Q: The target is the competence protein ComK, from Bacillaceae.

Target sequence: MKKYAAYTISESTIALLPYTHMEYQTKILDEKGWFYSKQTCWEVIKESCVRDGATYSGKRDAIKSLFSYKQNIPILIDKEKRICAIPSKSPERWDCTWFFYAHVTGYEQHDNTTLLHFRNGQQFQLDSTYYTTKQQLHKAAHIIAYFQLQK

Starting minibinder sequence: MEKEVTFAFPSGQQEDLLQMLRIMDFEYTENGDGEIVVQFVEDDNDDDDDQKIRQDFLEFLQEDQQ

Predicted complex (target, then binder):
């Protein structure tokens, strides 16, 4: 179990989960195991955007300018490494989970939630409807395609 | 209405683009020339926003052939 004041998002990052704890605010599912950060999920995302050279708002506004997406915008943190973070609901909510496009191999309805399948064989029950999750994944795929294939 | 779009993927990007097609729920096949053929139907049964996202994606792929 690895514990951090700040966690750095990478190609191995699978999901950021809100975590109710005295010291830690985020539990991270990573290919290398579970990690814990004193930052909130929102703070981890915002810091990663800045490390890539733009604020979260800058990245979000660019996507809104290029696409017709209005809410809960997937964020392309690193276009070269295809690191695209997808919020499960409004990023400002305390219970917003972030999951990463590159690790998703499938998704299916599970009552009023969605069961995500990850590349490493793990499954995760996302507290978001199948319809909402489908739209978020479709948005992320288009964003990645746009920047990967852009000329 | 039923449409077909054919792609030749850049070297080293085929698996990534196939993942995108699967995530977006597109049906596709490979033809004898190593190209990917995507078949889709404009369908009123899906949410209009989702169908627009999927259609815009395919139009983008057609314009960005390399």
């Amino acid at each position: 179990m690895k514990k951090y004041a700040a966690y750095t998002i990478s190609e191995s990052t699978i999901a950021l989960l809100p975590y109710t704890h005295m010291e830690y605010q985020t539990k991270i599912l990573d290919e290398k195991g579970w990690f814990y950060s004193k930052q909130t999920c929102w703070e981890v995302i915002k810091e990663s955007c800045v490390r890539d050279g733009a604020t979260y708002s800058g990245k979000r506004d660019a996507i809104k300018s290029l696409f017709s997406y209005k809410q809960n915008i997937p964020i392309l943190i690193d276009k070269e490494k295809r690191i695209c973070a997808i919020p499960s609901k409004s990023p400002e909510r305390w219970d917003c989970t972030w999951f990463f496009y590159a690790h998703v191999t499938g998704y299916e309805q599970h009552d009023n939630t969605t069961l995500l399948h990850f590349r490493n064989g793990q499954q995760f029950q996302l507290d978001s409807t199948y319809y909402t999750t489908k739209q978020q994944l479709h948005k992320a795929a288009h964003i990645i395609a746009y920047f990967q294939l852009q000329k | 209405m039923e449409k077909e779009v054919t792609f030749a993927f850049p070297s080293g990007q085929q698996e990534d683009l196939l993942q995108m097609l699967r995530i977006m729920d597109f049906e596709y096949t490979e033809n004898g020339d190593g190209e990917i053929v995507v078949q889709f139907v404009e369908d009123d049964n899906d949410d209009d926003d989702d169908q627009k996202i999927r259609q815009d994606f395919l139009e983008f792929l057609q314009e960005d052939q390399q």

All structures and binding outcomes here are computed predictions, not measurements.

What does D64→L do, in the binder's second helix?

A: It gives a predicted gain. The starting design has no reliable placement on the target, whereas with leucine the binder settles, L64 resting against the target's L149 and Q150. A nonpolar side chain probably suits the neighboring leucine better than a charged aspartate does. This design becomes the parent sequence.

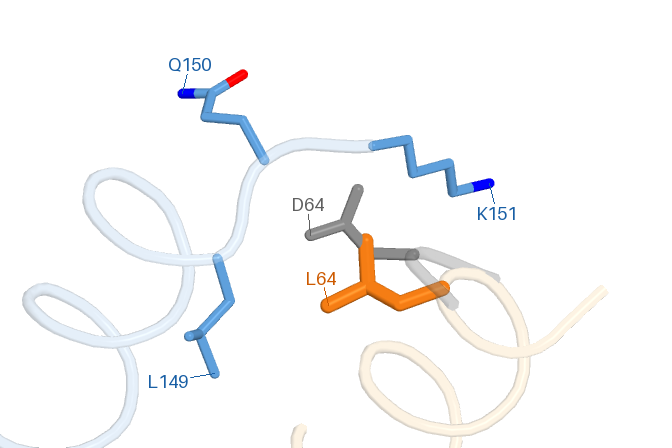
D64→L beside target L149, Q150 and K151, with the old side chain in gray, the new one in orange and target residues in blue. Only one of the repeated predictions is pictured each time, with dashes for its possible hydrogen bonds; only those that persist from model to model count as bonds in the text.

Q: What about D50→V, earlier in that helix?

A: The modelled interface improves. Aspartate forms a salt bridge with target K134 and a hydrogen bond with H138, while valine fits against K134, Q135 and H138. Elsewhere, the backbone hydrogen bond to H138 shifts from binder I23 to M24. Covering the nonpolar parts of these target side chains may be worth more than an exposed charge pair. V50 is kept.

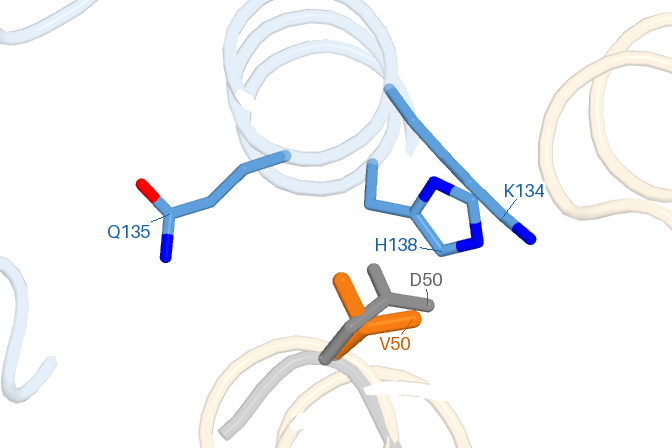
D50→V with target K134, Q135 and H138.

Q: And D49→Q, right next to it?

A: This is expected to help. Both side chains hydrogen-bond to target Q135, so the local contact explains little. However, binder D47 now also bonds to Q135, and I53 gains contact with the target's K139 and H142. Removing a charge from a run of aspartates may let the start of the helix sit better. Q49 joins the parent sequence.

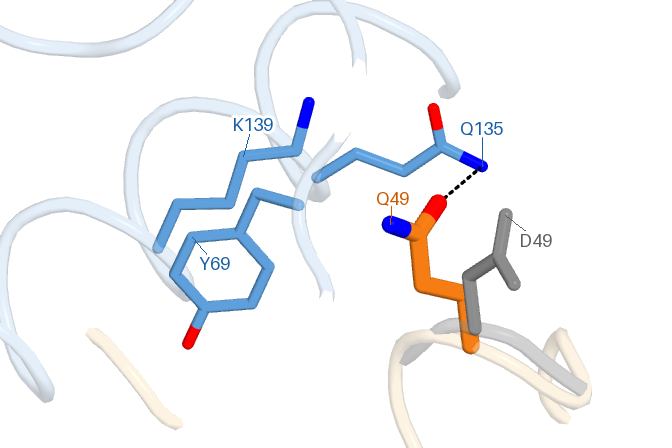
D49→Q with target Y69, Q135 and K139.

Q: How does L61→N fare, later in the second helix?

A: It brings a large predicted loss, and the binder can no longer be placed reliably. L61 only grazes target L149, so its contacts hardly account for that. Leucine may support the binder's own fold, and asparagine is both polar and less suited to a helix. L61 stays.

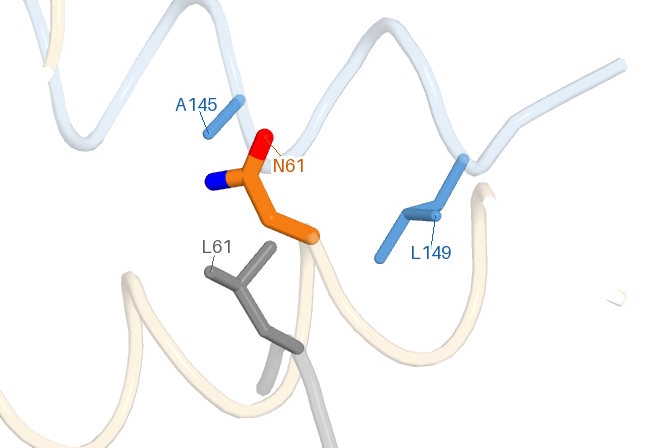
L61→N with target A145 and L149.

Q: What happens with I53→L + F60→L, both in the second helix?

A: The modelled interface deteriorates sharply. I53 lies against target Y69, H138, K139 and H142, and leucine loses H142. At position 60, leucine keeps the target's A145 and Y146 but loses Q150. The salt bridge to target K134 also moves from binder D46 to D25. Both mutations preserve nonpolar character, so shape may matter, but this design cannot separate their effects. Neither is kept.

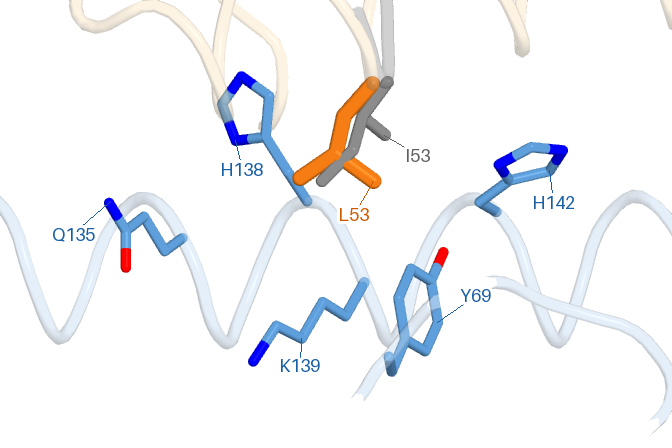
I53→L with target Y69, Q135, H138, K139 and H142.

Q: What does M24→V do, in the first helix?

A: It is expected to hurt badly. M24 nestles against target H138 and A141 while its backbone hydrogen-bonds to H138, and with valine no dependable binding arrangement emerges. A short side chain that branches close to the backbone probably cannot fill the space a long, flexible methionine does. The parent sequence retains M24.

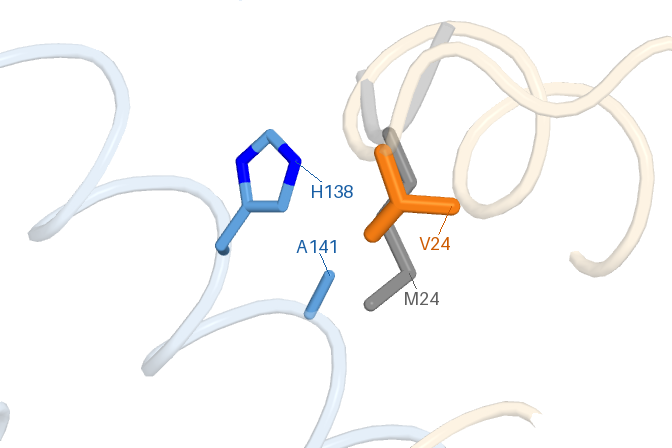
M24→V with target H138 and A141.

Q: And Q13→M, toward the start of that helix?

A: The prediction is essentially unchanged. Glutamine and methionine both lean on target L149. They have similar reach, and the extra nonpolar character seems to add nothing here. Q13 remains.

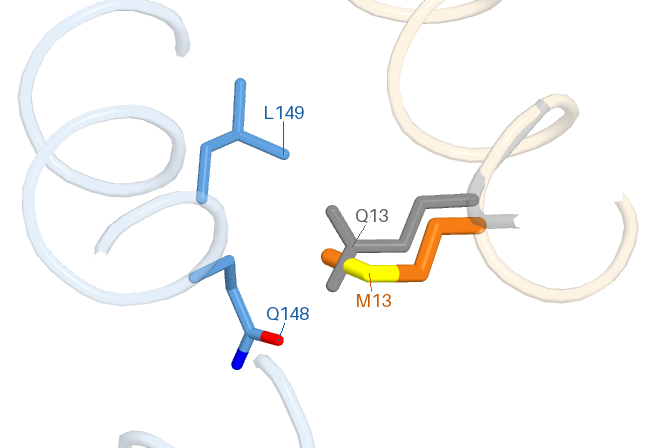
Q13→M with target Q148 and L149.

Q: What about R54→Y + D56→K, in the second helix?

A: The pair produces a large predicted loss and leaves the binder's position uncertain. In the parent sequence, R54 lies against target H138 and hydrogen-bonds to it, despite being near the similarly charged K134, while D56 just brushes target H142. A rigid tyrosine may fit poorly, or the charge reversal may be unwelcome on a lysine-bearing target surface. Neither can be singled out, and both are dropped.

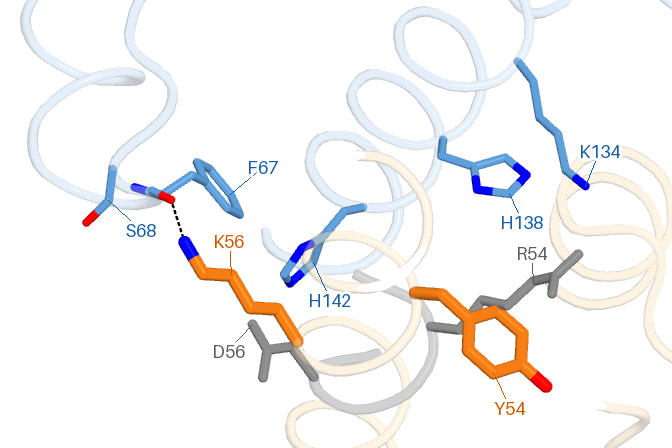
R54→Y + D56→K with target F67, S68, K134, H138 and H142.

Q: How does R22→S fare, in the first helix?

A: The modelled interface deteriorates. Neither residue makes lasting contact with the target, so the effect looks indirect. Binder D47 loses its hold on target Y131 and I53 leaves K139, although D25 gains a salt bridge with K134. Serine favors helices less than arginine does, which could unsettle the neighboring binder residues I23 and M24. R22 stays.

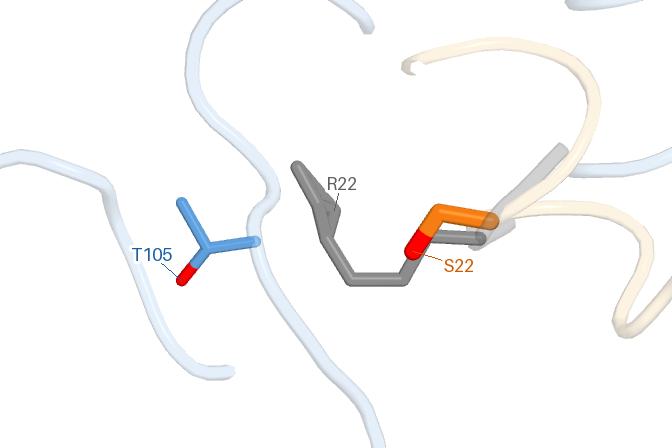
R22→S with target T105.

Q: What comes of Q49→N + L64→N, at opposite ends of the second helix?

A: They are expected to hurt considerably. The shorter N49 loses the hydrogen bond to target Q135, and N64 only skims the target's L149, Q150 and K151 where leucine sat firmly on L149. Binder Q13 and D47 also lose their contacts with L149 and Y131, respectively. Both ends of the helix appear to loosen, though each mutation's share is unknown. The parent sequence stands.

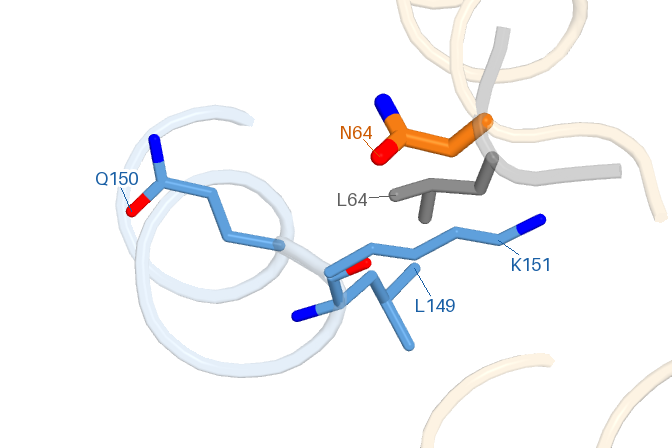
L64→N with target L149, Q150 and K151.

Q: And M24→Q + F60→Q, one in each helix?

A: The result is a large predicted loss, with no convincing placement of the binder. M24 normally covers target H138 and A141, and F60 covers A145, Y146 and Q150. Putting polar amides against this largely nonpolar stretch is probably costly, but either mutation, or both, could be responsible. Neither is carried forward.

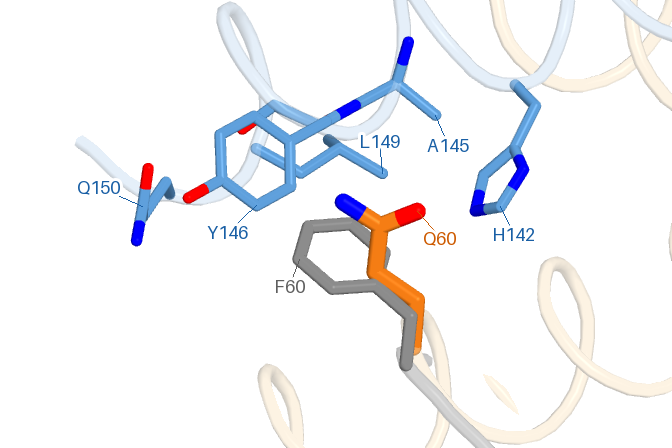
F60→Q with target H142, A145, Y146, L149 and Q150.

Q: What does E15→D do, in the first helix?

A: It makes little predicted difference. E15 forms a salt bridge with target R119, whereas the shorter aspartate has no persistent target partner. That charge pair therefore seems dispensable, perhaps because water competes well for it. The parent sequence keeps E15.

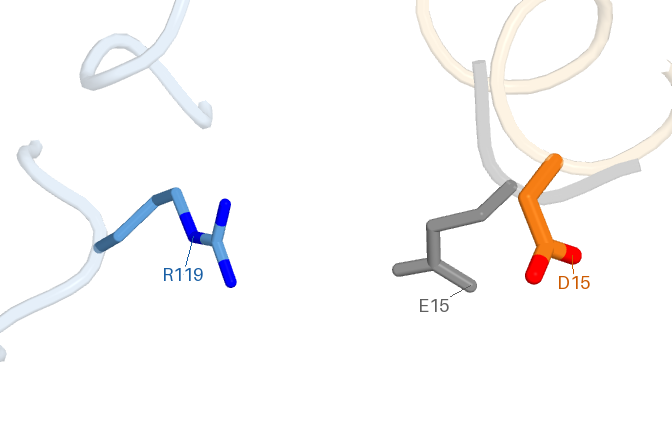
E15→D with target R119.

Q: What about Q19→H + D47→S, in the first helix and the loop before the second?

A: Together they give a predicted gain. H19 keeps the contact with target Y101 but gives up glutamine's hydrogen bonds to R82 and to the backbone of Y101 and V104. S47 still touches target Y131 and hydrogen-bonds to Q135, but no longer bonds to Y131. These contacts do not explain the gain. A ring may suit Y101, or the acidic loop may benefit from less charge, but neither mutation is isolated. Both enter the parent sequence.

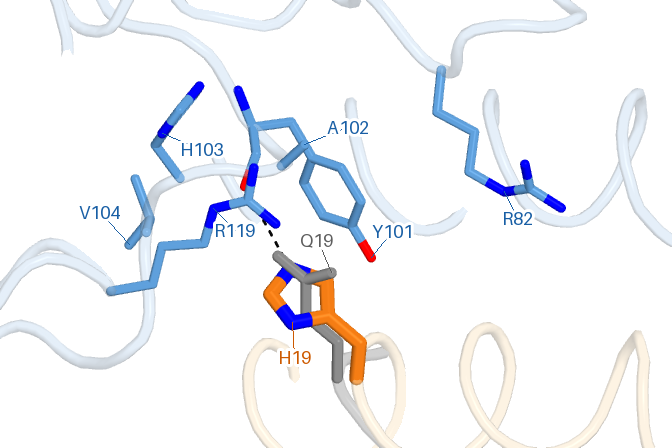
Q19→H with target R82, Y101, A102, H103, V104 and R119.

Q: How does M24→L fare, in the first helix?

A: This is expected to hurt. Leucine preserves the backbone hydrogen bond to target H138 and the contact with H138 and A141. Elsewhere, binder I23 gains A141, and F60 gains L149 as Q13 loses it. These shifts offer no clear cause, but taken with the valine result they suggest that methionine's unbranched shape fits best. M24 is retained.

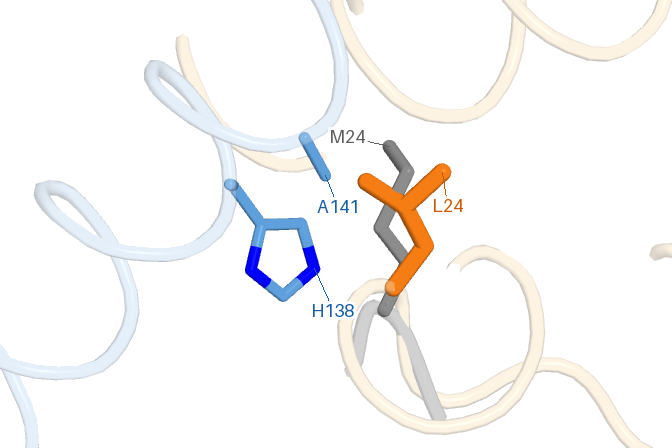
M24→L with target H138 and A141.

Q: And Q13→D + S47→Y, in the first helix and the acidic loop?

A: The modelled interface deteriorates. D13 loses touch with target L149, and Y47 gives up serine's contacts with Y131 and Q135. The salt bridge from binder D46 to target K134 also disappears, and new contacts elsewhere evidently do not compensate. Aspartate may be too short and charged, or tyrosine too bulky, but their effects are entangled. Both are discarded.

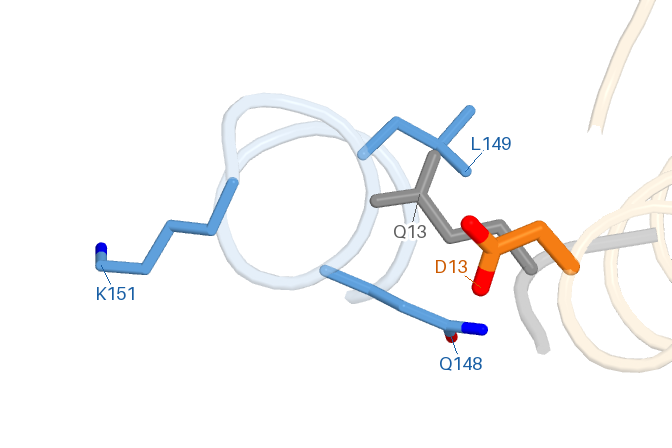
Q13→D with target Q148, L149 and K151.

Q: What does F60→L do by itself, in the second helix?

A: The modelled interface holds about level. Leucine covers target A145 and Y146 as phenylalanine does, while binder L64 gains Q150 and F57 loses H142. An aromatic ring thus seems unnecessary here. This points to I53→L, or the combination, as the source of the earlier paired loss, although the parent sequence has changed since then. F60 stays.

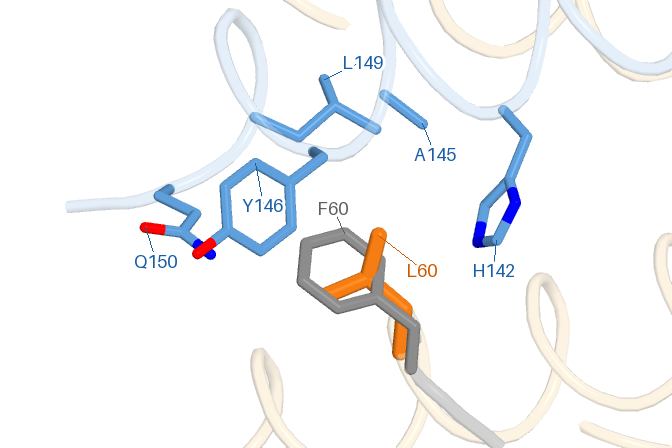
F60→L with target H142, A145, Y146, L149 and Q150.

Q: Which design is best overall?

A: It is the one carrying Q19→H + D47→S + D49→Q + D50→V + D64→L. It shows a large predicted gain over the start, and its interface is modelled with confidence.

Final sequence: MEKEVTFAFPSGQQEDLLHMLRIMDFEYTENGDGEIVVQFVEDDNDSDQVQKIRQDFLEFLQELQQ

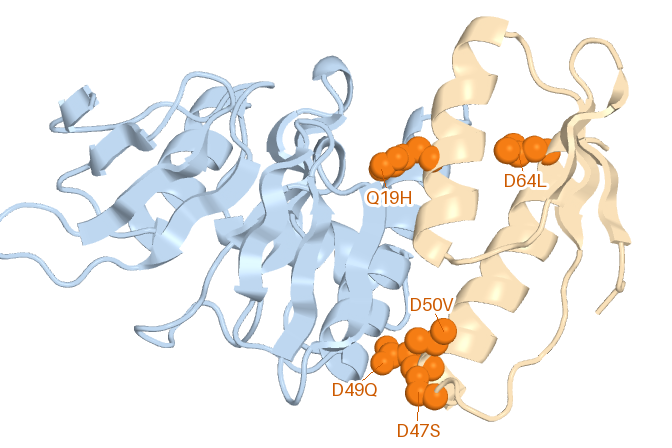
The whole final complex, with the target in pale blue, the binder in pale orange and side chains that differ from the start as orange spheres.

Q: What does this target want from a binder?

A: The predictions favor two helices presenting mostly nonpolar side chains to the target stretch from Y131 to L149. On the binder's first helix, M20 covers target I144, A145 and L149, while I23 meets Y101, V104 and L137 and makes a backbone hydrogen bond to Y107. Position 24, against target H138 and A141, does best with methionine among the residues tried.

On the second helix, they favor valine at 50 against target K134, Q135 and H138, isoleucine probably at 53, phenylalanine or leucine at 60 over A145 and Y146, and leucine at 64 against L149. Binder F57 fills in along target H142 and A145, though it is never varied.

Polar contacts surround this core, with binder D16 pairing with target R82, D46 with K134, and S47 bonding to Q135. Even so, the predictions favor a less acidic stretch around binder positions 47 to 50, and extra salt bridges are not automatically helpful. They argue against branched replacements for M24, polar residues on the nonpolar face, and swapping R22 for serine or L61 for asparagine, since residues with little target contact may still support the binder's shape.